# Mutating a minibinder against a vitamin B12-binding protein

The target is a vitamin B12-binding protein from Comamonadaceae.

Target sequence: MPPEQGAERAWREIEAGVEAARQSMPAHAKGARVYFEVSRGPYAAGEQSFMGEILTRLGARNVVPAALGPFPRLNPEFVVRANPDVIMIGNRSMQDAVTYPGWNTLKAVRENRVCAFDVVESDVLVRPGPRMAESARIMARCLADKAP

Starting binder: MTEEELKKLSALEKFKVFLEKYPPGTLDPDEYDEIAMAAMILGKPGVSEEENKKHRERLKAYGLLDN

All structures and binding effects here, however plausible, are computed predictions rather than measurements.

## 1. Ala11 to Ser and Asp33 to Glu

Could you say whether mutating the binder's Ala11 to Ser and Asp33 to Glu is likely to hurt the interaction?

Prediction: No, it should help, and this variant becomes the incumbent. In helix 2, Ser11 keeps alanine's contact with target Phe50 and backbone hydrogen bond to target Glu53, and adds another hydrogen bond to that glutamate. In helix 3, Glu33 preserves the salt bridge to target Arg127. Binder Lys44 also gains a salt bridge to Glu53. The added polar contacts may explain the gain, but neither mutation is tested alone.

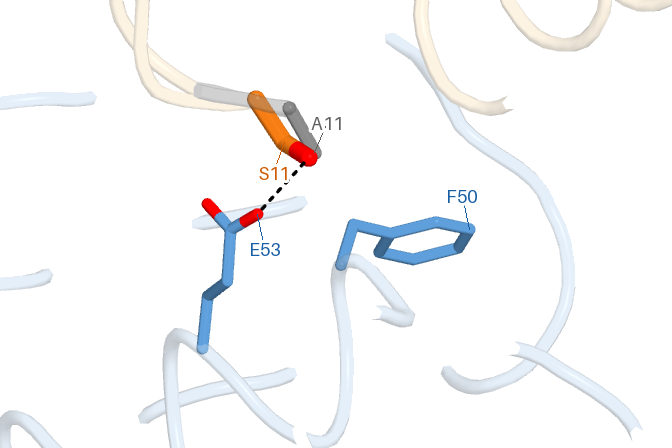
Ala11 to Ser, with the old side chain gray, the new one orange, and target Phe50 and Glu53 blue. These views use one predicted model apiece and draw its polar contacts as dashes; the text goes by what most predictions agree on, which may be fewer bonds.

## 2. Leu12 to Arg and Glu33 to Pro

Should Leu12 to Arg and Glu33 to Pro go into affinity maturation?

Prediction: No; they seem to undermine binding severely. The incumbent's Leu12 rests against target Trp11 and Met132, and its Glu33 pairs with target Arg127. The variant cannot be placed reliably, so explanations are inferred: arginine brings charge to a hydrophobic patch, while proline removes an acid and may distort helix 3.

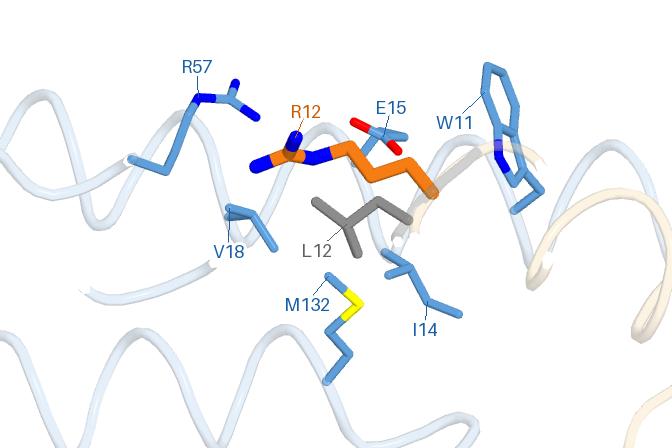
Leu12 to Arg, with target Trp11, Val18 and Met132.

## 3. Pro24 to Tyr

How would Pro24 to Tyr change engagement with the target?

Prediction: It weakens the modelled engagement. The binder's loop proline touches target Ala10; tyrosine keeps that contact and also reaches target Pro130. The contacts do not explain the decline, though the loop may need proline's rigidity.

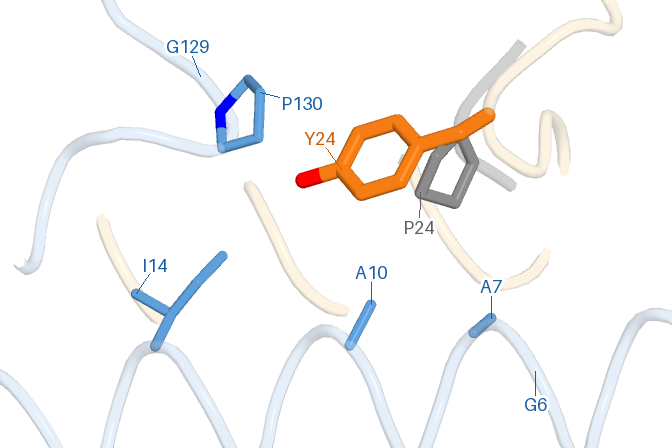
Pro24 to Tyr, with target Ala10 and Pro130.

## 4. Pro24 to Trp

Put plainly, does Pro24 to Trp help or harm binding?

Prediction: It is expected to harm it. Tryptophan leaves target Ala10 for Gly129 and Pro130. Binder Leu19 also loses Ala10, and binder Phe15 and Met40 lose target Met132, suggesting that the bulky ring disturbs nearby packing.

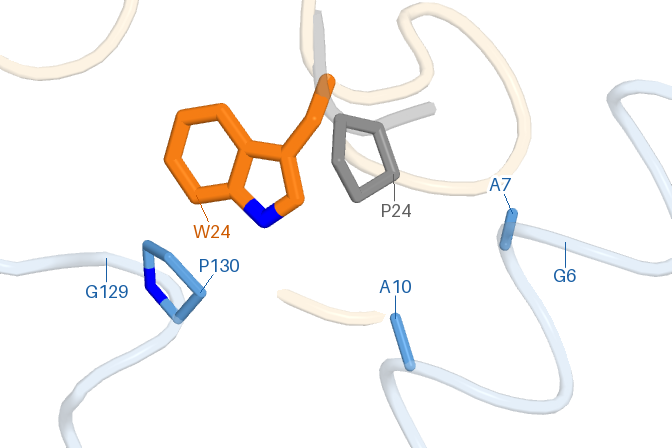
Pro24 to Trp, with target Ala10, Gly129 and Pro130.

## 5. Pro45 to Asp

Which way does affinity move with Pro45 to Asp?

Prediction: Downward. The binder's loop proline lies against target Gln48. Aspartate hydrogen-bonds to that glutamine and touches target Ala67, but binder Met37 loses target Phe71. The new bonds may not repay the cost of a looser loop and a partly desolvated charge.

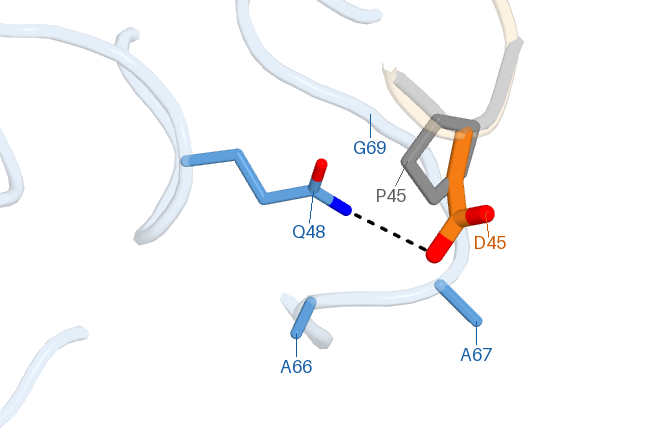
Pro45 to Asp, with target Gln48 and Ala67.

## 6. Leu12 to Lys and Phe15 to Tyr

Are Leu12 to Lys and Phe15 to Tyr likely to hurt the interaction?

Prediction: Yes, probably badly, and no dependable bound structure emerges. In the incumbent's helix 2, Leu12 meets target Trp11 and Met132, while Phe15 meets target Ile14, Gly129, Pro130 and Met132. As in variant 2, a charge replacing leucine is a plausible cause, though this pair cannot settle the matter.

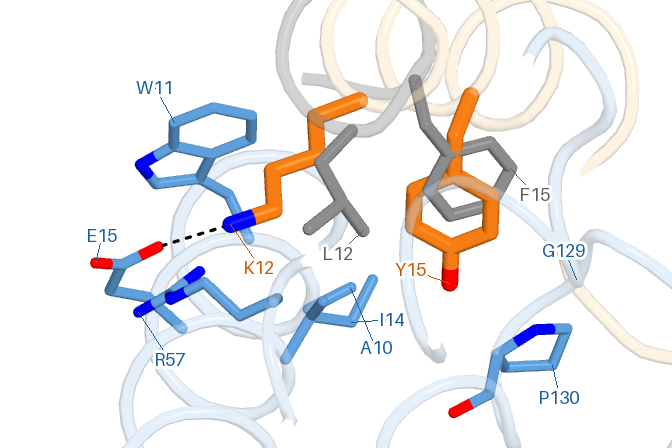
Phe15 to Tyr and Leu12 to Lys, with target Trp11, Ile14 and Pro130.

## 7. Met37 to Tyr

Does Met37 to Tyr belong in an affinity-maturation round?

Prediction: No; it seems to reduce binding. From helix 3, methionine nestles among target Phe50, Phe71 and Pro128, whereas tyrosine only grazes Phe71 and Pro128. A flexible chain probably fits this hydrophobic site better than a rigid ring.

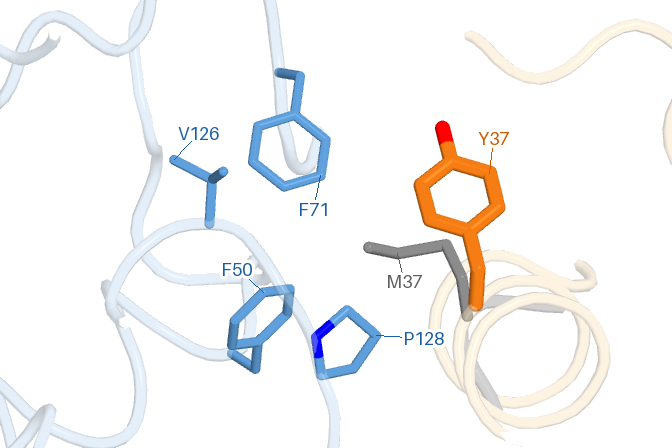
Met37 to Tyr, with target Phe50, Phe71 and Pro128.

## 8. Lys16 to Met and Met40 to Phe

How would Lys16 to Met and Met40 to Phe alter engagement?

Prediction: They are expected to weaken it greatly. Met16 retains lysine's contact with target Trp11. Phe40, in helix 3, keeps target Phe50 and Pro128 but loses Met132. Binder Leu12 shifts from target Trp11 to Ile14, and binder Met37 loses target Phe71. The ring may unsettle the packing of both helices, although either mutation could be responsible.

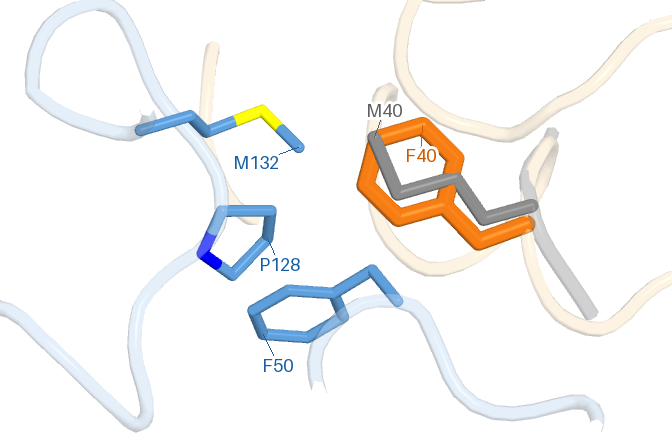
Met40 to Phe, with target Phe50, Pro128 and Met132.

## 9. Phe15 to His and Met40 to Lys

In plain terms, do Phe15 to His and Met40 to Lys help or harm?

Prediction: They harm computed binding severely, leaving no trustworthy placement. The incumbent's Phe15 and Met40 converge on target Met132 and together cover target Ile14, Phe50 and the Pro128 to Pro130 loop. Burying a polar ring and a charge against this largely nonpolar surface is probably costly.

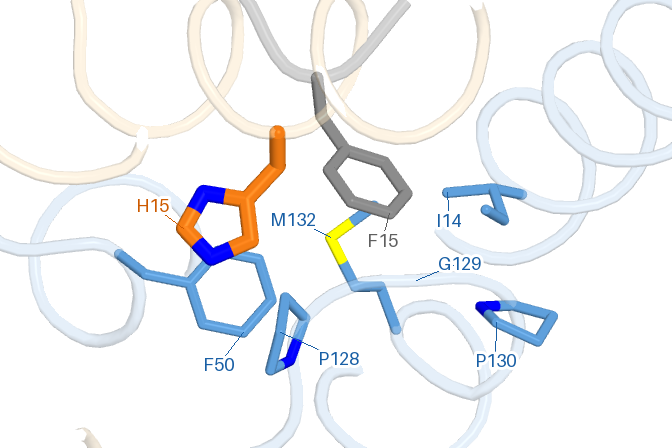
Phe15 to His, with target Ile14, Pro130 and Met132.

## 10. Glu33 to Lys

In which direction does Glu33 to Lys move affinity?

Prediction: Sharply downward. Lysine still lies against target Arg127, but the salt bridge gives way to neighboring positive charges. Binder Asp30 picks up a bridge to Arg127, apparently too little to compensate, and binder Glu20 approaches the like-charged target Glu8. This single mutation suggests that charge matters strongly at position 33.

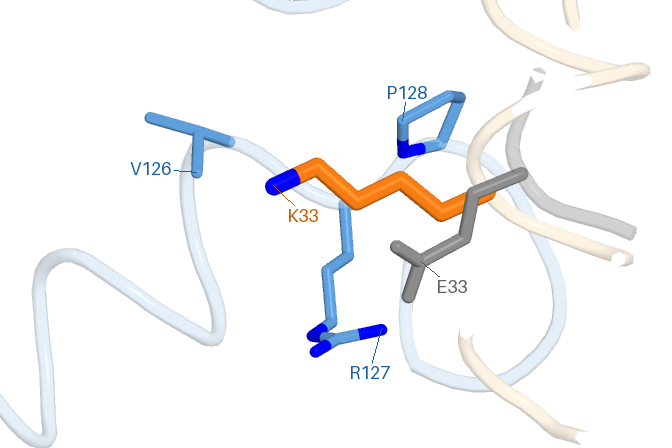
Glu33 to Lys, with target Val126, Arg127 and Pro128.

## 11. Ser11 to Glu and Pro23 to Ser

Could you tell me whether Ser11 to Glu and Pro23 to Ser would hurt the interaction?

Prediction: Yes, they likely would. Glu11 replaces serine's side-chain hydrogen bond to target Glu53 with a nearby like charge, and binder Lys44 loses its salt bridge there. In the binder loop, Ser23 trades proline's packing against target Pro3 and Ala7 for a hydrogen bond to Pro3's backbone. Repulsion and lost packing may both contribute, despite new hydrogen bonds from binder Ser10 and Leu12 to Glu53.

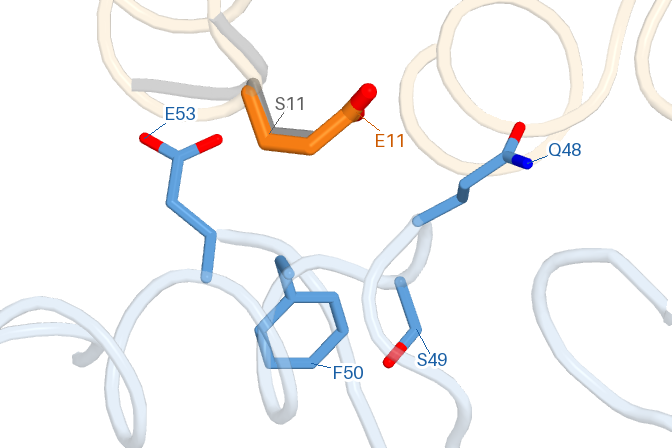
Ser11 to Glu, with target Phe50 and Glu53.

## 12. Met37 to Phe and Lys44 to Arg

Should affinity maturation include Met37 to Phe and Lys44 to Arg?

Prediction: No; binding seems to suffer. Phe37 retains target Phe71 but gives up Phe50 and Pro128. In the loop after helix 3, Arg44 still touches target Pro70, without lysine's hydrogen bond to the target's Gln48 backbone or salt bridge to Glu53. Preserving hydrophobicity and charge is apparently insufficient when shapes change.

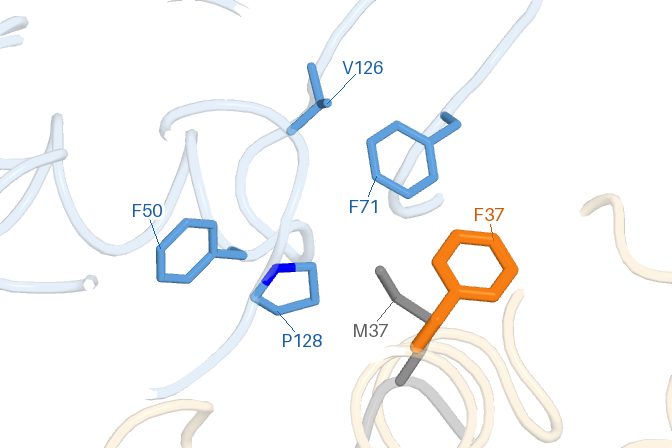
Met37 to Phe, with target Phe50, Phe71 and Pro128.

## 13. Tyr32 to Phe and Asn67 to Asp

What would Tyr32 to Phe and Asn67 to Asp do to engagement?

Prediction: They strengthen the modelled engagement, and both join the incumbent. Tyr32, in helix 3, only brushes target Gly129 and Pro130, and Phe32 makes no lasting contact. Neither does the binder's terminal residue 67, before or after. Binder Pro24 even loses target Ala10, and binder Met40 loses target Met132, so the contacts leave this gain unexplained.

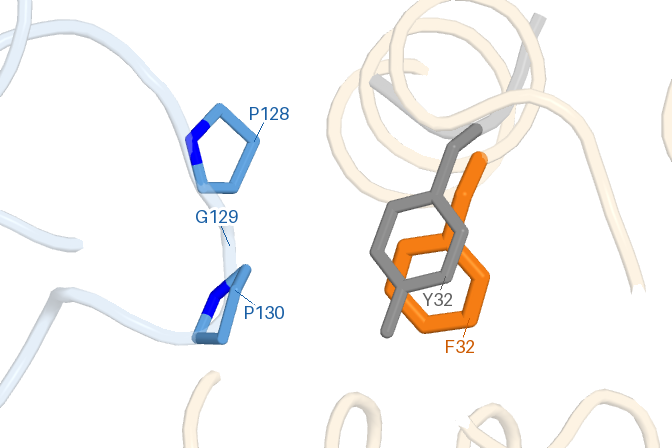
Tyr32 to Phe, with target Pro128, Gly129 and Pro130.

## 14. Phe15 to Tyr

Simply put, does Phe15 to Tyr alone help or harm binding?

Prediction: It is expected to help, giving a new incumbent. The ring keeps target Ile14, Gly129 and Met132 and exchanges Pro130 for Pro128. Tyrosine may sit better along this loop, though no new hydrogen bond appears. This points toward Lys12 as the problem in variant 6, albeit on a slightly different background.

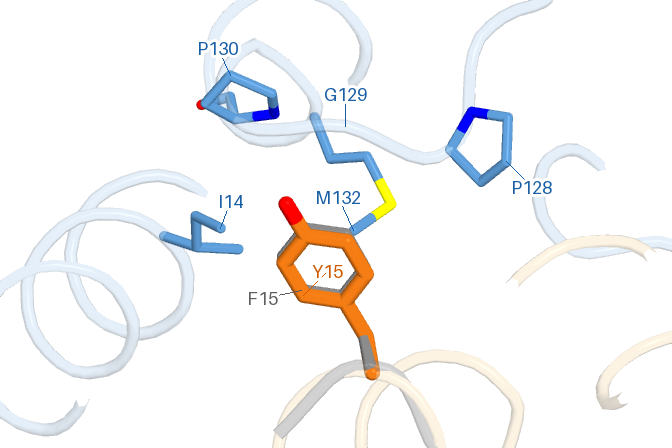
Phe15 to Tyr, with target Ile14, Pro128, Gly129 and Met132.

## 15. Ile41 to Asn

Where does affinity go with Ile41 to Asn?

Prediction: Downward. Isoleucine in helix 3 covers target Pro70 and Phe71, while asparagine retains only Phe71. Binder Val47 picks up Pro70, but binder Pro45 loses target Gly69. A polar amide probably suits these rings less well than a branched hydrocarbon.

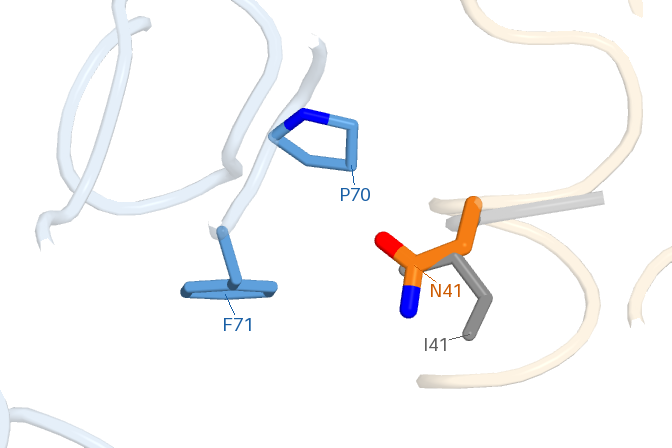
Ile41 to Asn, with target Pro70 and Phe71.

## 16. Glu33 to Phe and Pro45 to His

Would you expect Glu33 to Phe and Pro45 to His to hurt the interaction?

Prediction: Yes, likely by a wide margin. Phe33 touches target Arg127 and Pro128 but cannot form a salt bridge. His45 hydrogen-bonds to the backbone of target Ala67 and reaches Leu68, abandoning proline's contacts with target Gln48 and Gly69. Variants 5 and 10 suggest that losing the proline and the acid could both matter.

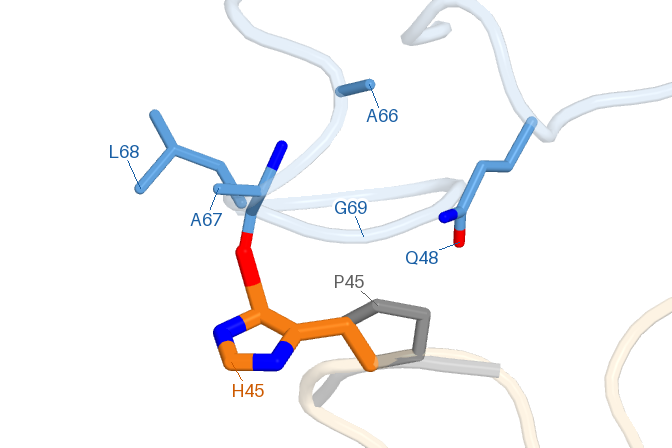
Pro45 to His, with target Gln48, Ala67, Leu68 and Gly69.

## What this target wants

The best design is variant 14, predicted to be far better than the start. It carries Ala11 to Ser, Phe15 to Tyr, Tyr32 to Phe, Asp33 to Glu and Asn67 to Asp.

Final binder: MTEEELKKLSSLEKYKVFLEKYPPGTLDPDEFEEIAMAAMILGKPGVSEEENKKHRERLKAYGLLDD

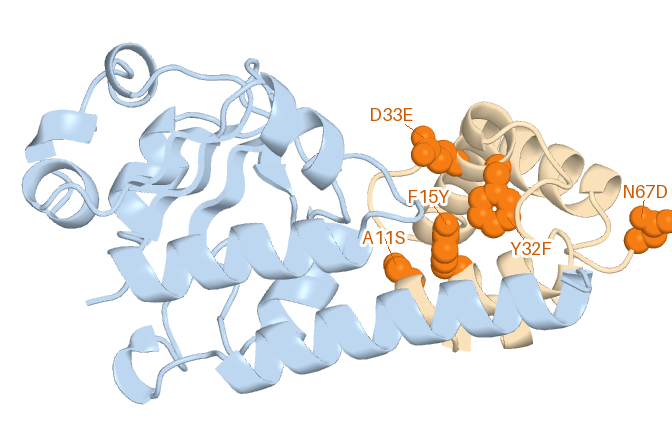
The final complex, with the target pale blue, the binder pale orange and the changed side chains as orange spheres.

The predictions favor a hydrophobic center: binder Leu12 against target Trp11, Val18 and Met132, and an aromatic at 15, preferably tyrosine, against target Ile14 and the Pro128 loop. They also favor flexible methionines at binder positions 37 and 40 over target Phe50 and Pro128, and a nonpolar Ile41 on target Pro70 and Phe71.

Around that center, they favor an acid at binder position 33 facing target Arg127, the small polar Ser11 and positive Lys44 facing target Glu53, and prolines at binder positions 24 and 45. They disfavor like charges beside target Arg127 or Glu53, rings replacing the methionines, and charges in the hydrophobic center. The evidence for binder positions 11, 12, 40 and 44 is less direct, since it comes from paired mutations.